Substitutions in a minibinder against an AraC effector-binding domain

The target is an AraC effector-binding domain-containing protein from Paracoccaceae.

Target sequence: MISEVTIHELPKVRLVGLLHRGAYAKLGDTFDRLSAMFEEGALWSYVSDAAAIGHDNPRVTPVDQLRAHACFVVTNEFPMQAPLEEHVYPAGRYAVMEVKGSYDLLSDAYRMLFEEWYPSSGETYRGPAAYEVYLNDPSQVAENDLLTEIRIPLAGGTDAG

Starting binder sequence: MSEAERRAAAIDRLFDALDYLLPPEDADRIKAELRAKGAEPGVTEADLIELYHRLYRRAEARR

Here is the predicted structure of the unmutated complex.
Amino acid sequence: MISEVTIHELPKVRLVGLLHRGAYAKLGDTFDRLSAMFEEGALWSYVSDAAAIGHDNPRVTPVDQLRAHACFVVTNEFPMQAPLEEHVYPAGRYAVMEVKGSYDLLSDAYRMLFEEWYPSSGETYRGPAAYEVYLNDPSQVAENDLLTEIRIPLAGGTDAG
Amino acid sequence: MSEAERRAAAIDRLFDALDYLLPPEDADRIKAELRAKGAEPGVTEADLIELYHRLYRRAEARR
């Protein structure tokens, strides 16, 4: 279901993708457009994972104002081209939460992270917005077996251990 | 870190959380309450976090 938050040292990550406006339930439409571009450009060899950045909280932002980016994680050699947008996440410390099950669980996972974990964490969130990585393909696994990893960048913090 | 520094850091985290969790009007109202509480003598980080949870749950119940 939804894991506890753990802290990890992660490598630099490049996300490349397209802006999505509107309901996050429709993010698949933007992924379809992104995938078509990668197919047409023969770009799949650069891709390791699908990812997304949710810029707005759907619990409090009107649906017609929601913004996200539908992205692929790409190698350092990926050749940037319009209209793609790049989001770089530096190597460093990240708070990580794993979610097993429907993507409908993700809103509650972000709420748990920000409402329950972050206030008493002793950590400082700094840098770009949280992002999520889709660890398996919804066309290949049952909904209850979907795996998603939420990652929040942390400032250079205290040495916890 | 001094207790004053711990309180300030907690305030910063709570404000970040509120900005994500609530519409701006509701977040600003709770921030004002947390600032006022944090100015009271003897208030700890734990006290502020407890007040934050109480205020957040109240705001959520009204929506």

All structures and binding effects here are model predictions, and experiments might show something different.

Taken alone, p.His53Arg, in the binder's third helix, is predicted to give weaker binding than the starting design. His53 only grazes target Glu115 and Glu116, whereas arginine hydrogen-bonds to the backbone of both. However, binder Asp16 loses its hold on target Tyr118, which may outweigh the gain. The starting design remains the current lead.

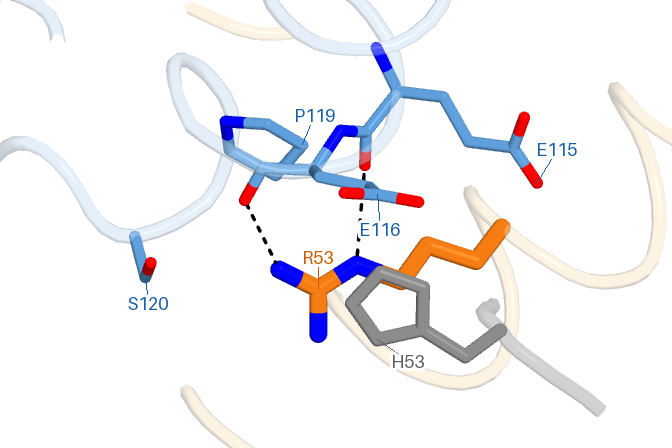
p.His53Arg near target Glu115 and Glu116, with the old side chain gray, the new one orange and target residues blue. In every panel, a dashed line is a polar contact in that particular model; the text follows the consensus of the predictions, so the two can differ.

Should p.Leu21Lys be adopted, the target is predicted to be held far more weakly. Leu21, in the first helix, rests against target Arg111, Phe114 and Glu115, and with lysine no reliable binding arrangement emerges. A charged group probably suits this nonpolar contact poorly.

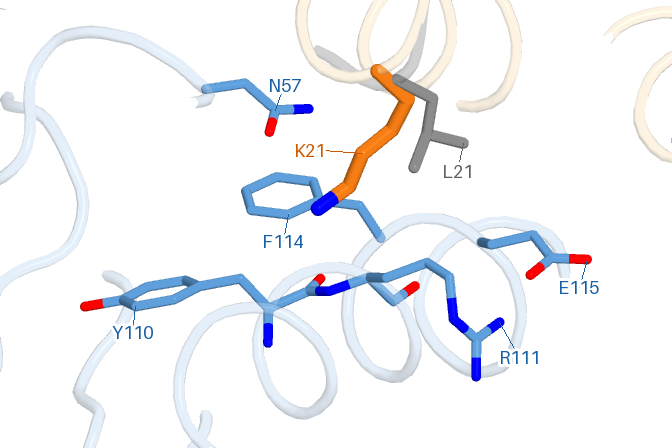
p.Leu21Lys, laid onto the earlier pose, near target Arg111, Phe114 and Glu115.

Here p.Leu21Ser sharply lowers predicted binding. Again the binder cannot be placed with confidence. Serine is small and polar, so it presumably cannot cover the surface that leucine does.

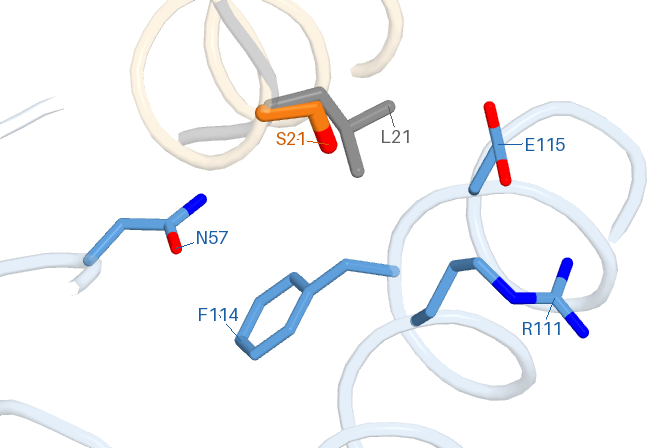
p.Leu21Ser near target Arg111, Phe114 and Glu115.

By the model's reckoning, the p.Tyr52Val variant is a stronger binder than the current lead. Tyr52, in the third helix, lies against target Glu115 and Pro119 and hydrogen-bonds to the Glu115 backbone. Valine makes no lasting contact, but binder Ile49 now reaches target Pro119 and binder Leu22 meets target Val60, so the gain may come from the interface resettling. This variant becomes the current lead.

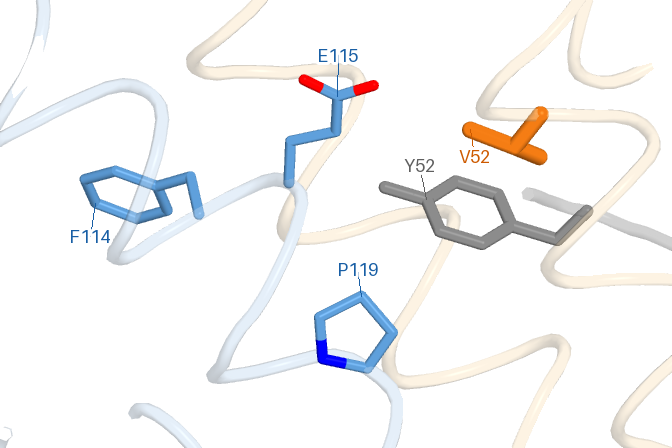
p.Tyr52Val near target Glu115 and Pro119.

p.Asp16Val is expected to make the binder looser than the current lead. Both side chains, in the first helix, touch target Tyr118 and Tyr125, but only aspartate hydrogen-bonds to Tyr118. In this setting valine apparently gives up a bond without finding a new partner.

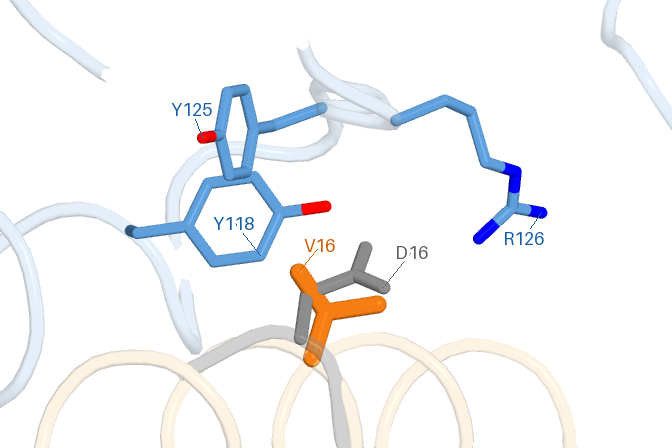
p.Asp16Val near target Tyr118 and Tyr125.

On its own, p.Tyr56Pro is predicted to leave the binder gripping far less tightly. In the current lead, Tyr56 hydrogen-bonds to target Asn57 and contacts target Val60, Arg111 and Glu115. Proline keeps none of this and, lacking a backbone amide hydrogen, may also distort the third helix.

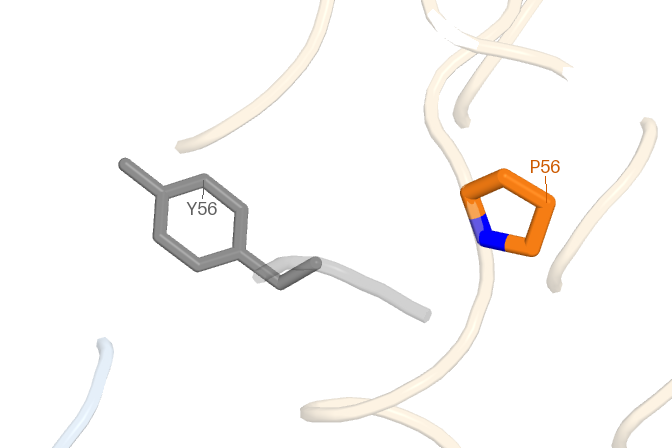
p.Tyr56Pro, with the old binder laid onto the new pose and no target residue close enough to draw.

Should p.His53Arg be made in the Val52 lead, the target is expected to be held more weakly. Histidine now touches and hydrogen-bonds to target Glu115, and arginine trades this for a bond to the target Glu116 backbone. In neither background does it form a salt bridge, despite the acids nearby.

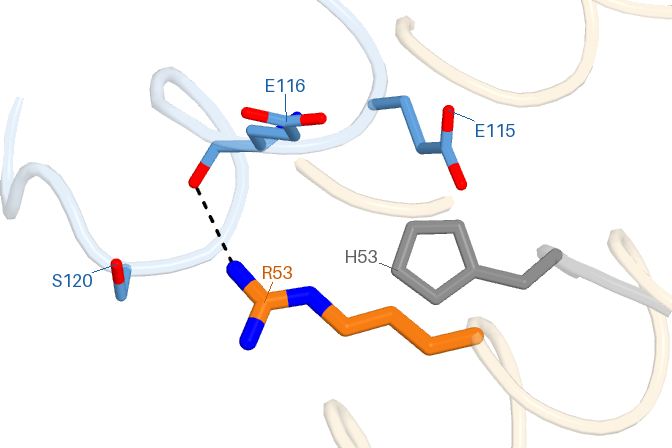
p.His53Arg near target Glu115 and Glu116.

Here p.Ala17Ser keeps predicted binding about steady. Ala17, in the first helix, only brushes target Phe114 and Tyr118, while serine touches Phe114 and hydrogen-bonds to its backbone. Contacts elsewhere are both gained and lost, perhaps cancelling out, and the lead keeps alanine.

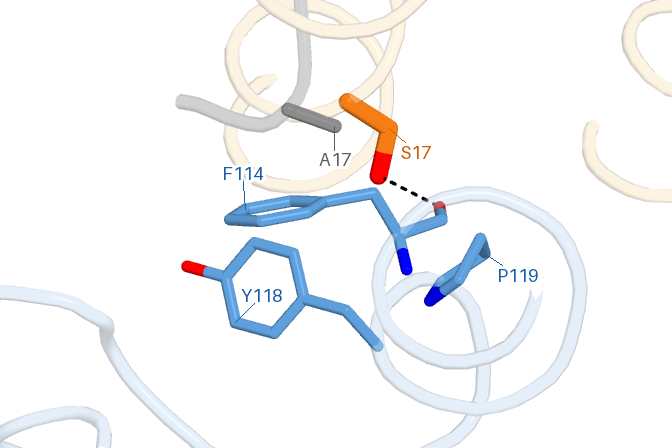
p.Ala17Ser near target Phe114 and Tyr118.

By the model's reckoning, the p.Val52Phe variant binds more strongly than the current lead. Unlike valine, phenylalanine reaches target Glu115 and Pro119, and binder Arg13 regains a hydrogen bond to the target Tyr118 backbone. Aromatic rings stack well on proline. Since tyrosine fares worse than even valine, its hydroxyl may be a liability here. Phe52 is carried forward.

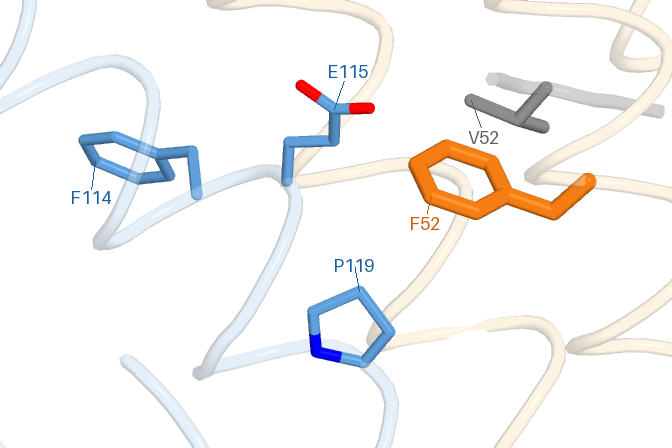
p.Val52Phe near target Glu115 and Pro119.

p.Asp16Glu is expected to make the binder neither tighter nor looser. The longer acid keeps both the contact and the hydrogen bond with target Tyr118, so the extra methylene seems to matter little. The lead retains aspartate.

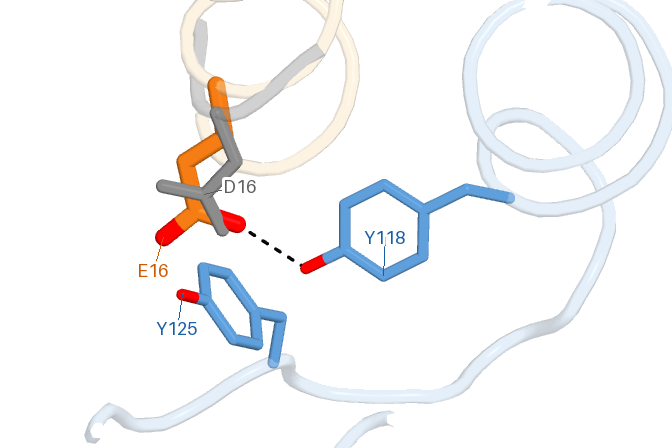
p.Asp16Glu near target Tyr118 and Tyr125.

Taken alone, the p.Glu60Arg variant is predicted to bind less tightly than the current lead. Glu60, late in the third helix, only skims target Arg59. Arginine forms a salt bridge with target Glu115 but approaches the positive target Arg111, and binder Phe52 and His53 lose contact with Glu115. Repulsion and lost packing plausibly outweigh the new bridge.

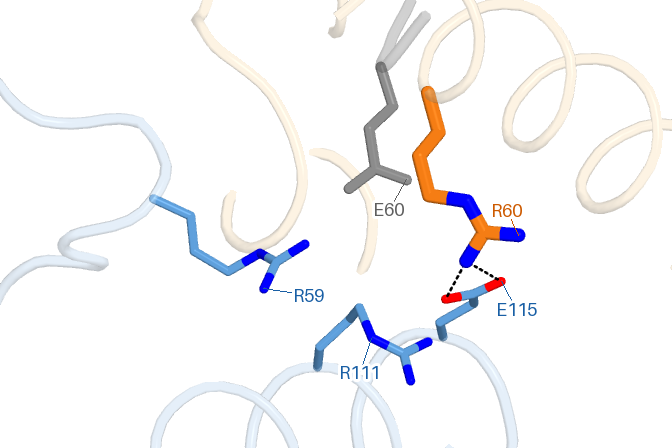
p.Glu60Arg near target Arg59, Arg111 and Glu115.

With p.Phe52Leu, the target is predicted to be held far more weakly. The ring's contacts with target Glu115 and Pro119 give way to no dependable arrangement at all. Being nonpolar is apparently not enough, although the contacts do not explain why leucine fares so badly when valine is tolerated.

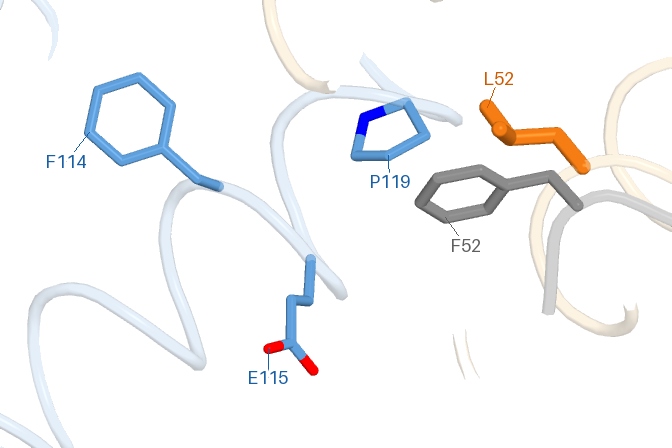
p.Phe52Leu near target Glu115 and Pro119.

Here p.Ile49Ala lowers computed binding. Ile49, in the third helix, covers target Pro119 and Ser120, whereas alanine keeps no stable contact. Binder Arg13 also loses its bond to the target Tyr118 backbone. Isoleucine's reach probably helps seat the binder against this loop.

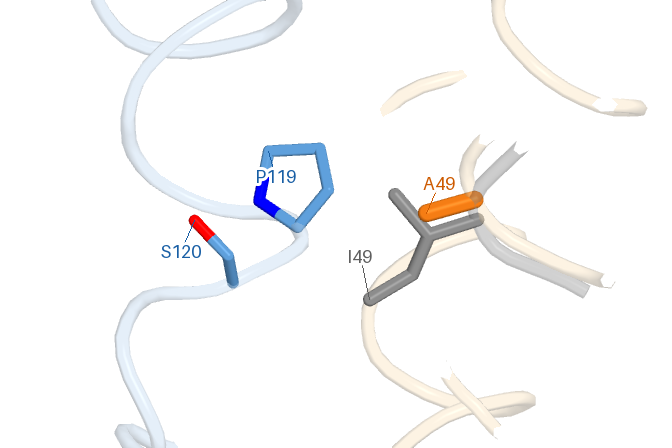
p.Ile49Ala near target Pro119 and Ser120.

By the model's reckoning, the p.Arg13Gln variant is a much weaker binder. From the first helix, Arg13 hydrogen-bonds to the backbone of target Tyr118 and Pro119 and lies along them and Gly122. With glutamine the binder's placement becomes uncertain. Arginine's length and charge probably suit the carbonyls exposed where the target helix ends.

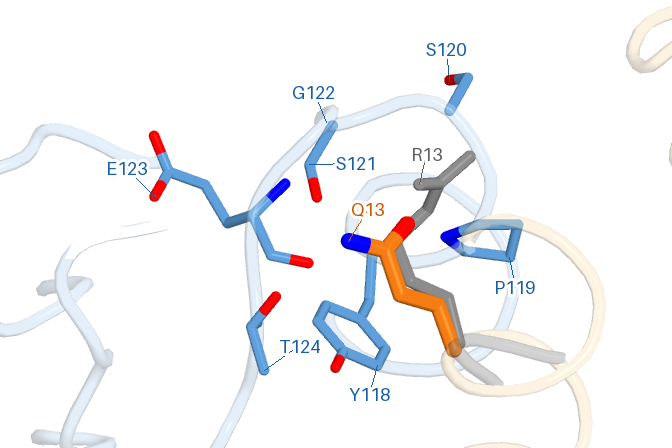
p.Arg13Gln, laid onto the earlier pose, near target Tyr118, Pro119 and Gly122.

p.Arg63Ile leaves predicted binding about where it is in the current lead. Arg63, the binder's C-terminal residue, hydrogen-bonds to the backbone of target Arg59 and touches target Val60, while isoleucine hardly meets either. These peripheral contacts seem to contribute little. The lead keeps arginine.

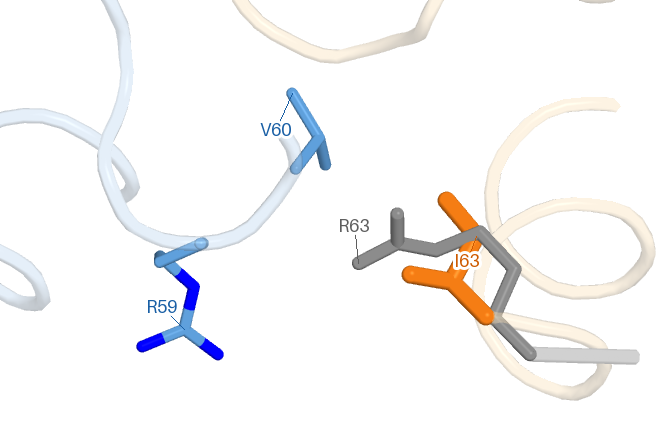
p.Arg63Ile near target Arg59 and Val60.

Taken alone, the p.Ala17Trp variant is expected to bind far less tightly than the current lead. Where alanine just grazes target Phe114, tryptophan bonds to its backbone and presses against it and target Tyr118, Tyr125 and Ile152. Yet the binder shifts, and its Arg13 and Asp16 lose their packing against Tyr118. The large ring probably fits only by displacing a better arrangement.

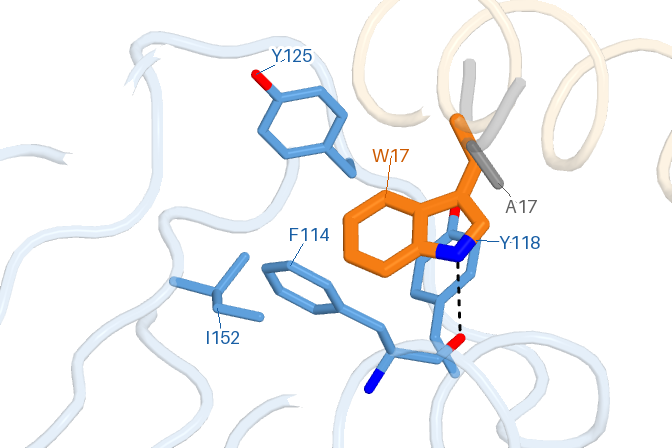
p.Ala17Trp, with the old binder laid onto the new pose, near target Phe114, Tyr118, Tyr125 and Ile152.

Should p.Leu21Tyr be adopted, the predicted hold on the target will be far weaker. Leucine's fit against target Arg111, Phe114 and Glu115 is again replaced by no credible arrangement. With charged, small and aromatic replacements all faring badly, the site appears to need both leucine's size and its nonpolar character.

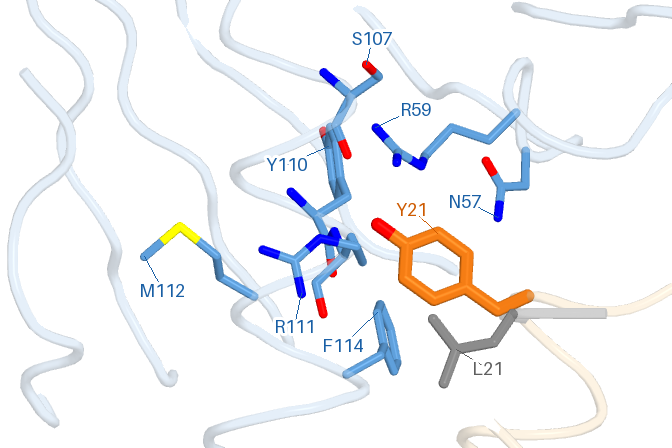
p.Leu21Tyr, laid onto the earlier pose, near target Arg111, Phe114 and Glu115.

Here p.Asp16Val, made in the Phe52 lead, raises predicted binding. Valine gives up the hydrogen bond to target Tyr118, and binder Arg13 loses its bond to that residue's backbone, but valine touches both Tyr118 and target Tyr125. Aspartate already reaches Tyr125 in the Val52 background, where this substitution weakens predicted binding, but does not in the Phe52 background. The added contact may explain the reversal, and Val16 is carried forward.

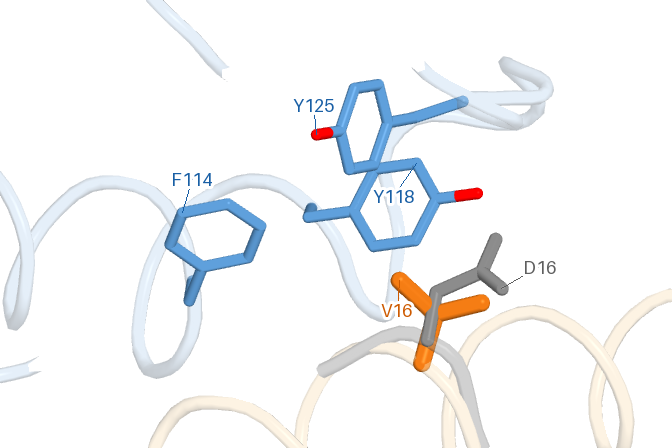
p.Asp16Val near target Tyr118 and Tyr125.

This variant is the best overall. It differs from the start by p.Asp16Val and p.Tyr52Phe, has a confidently modelled interface, and is predicted to bind far better.

Final binder sequence: MSEAERRAAAIDRLFVALDYLLPPEDADRIKAELRAKGAEPGVTEADLIELFHRLYRRAEARR

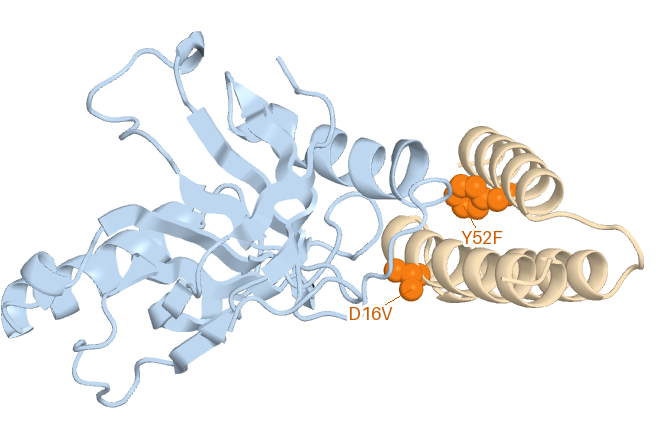
The final complex, with the target pale blue, the binder pale orange and the side chains that differ from the start as orange spheres.

The predictions favor a binder that covers the target helix from Tyr110 to Tyr118 and the loop after it with well-fitted, largely nonpolar side chains. In the binder's first helix, they favor arginine at 13 for the backbone around target Pro119, leucine at 21 against target Phe114, and a small residue at 17. Valine at 16 suits target Tyr118 and Tyr125 with Phe52 present, but not with Val52. Binder Leu14 and Tyr20 also contact the target, though neither is varied here.

In the third helix, the predictions favor isoleucine at 49 and phenylalanine at 52 around target Pro119, with tyrosine kept at 56 beside target Glu115. Position 63 appears tolerant. They disfavor arginine at 53 or 60, leucine at 52, proline at 56, and bulk at 17. Against this target, a new hydrogen bond or salt bridge is a poor guide to predicted binding unless the surrounding packing survives.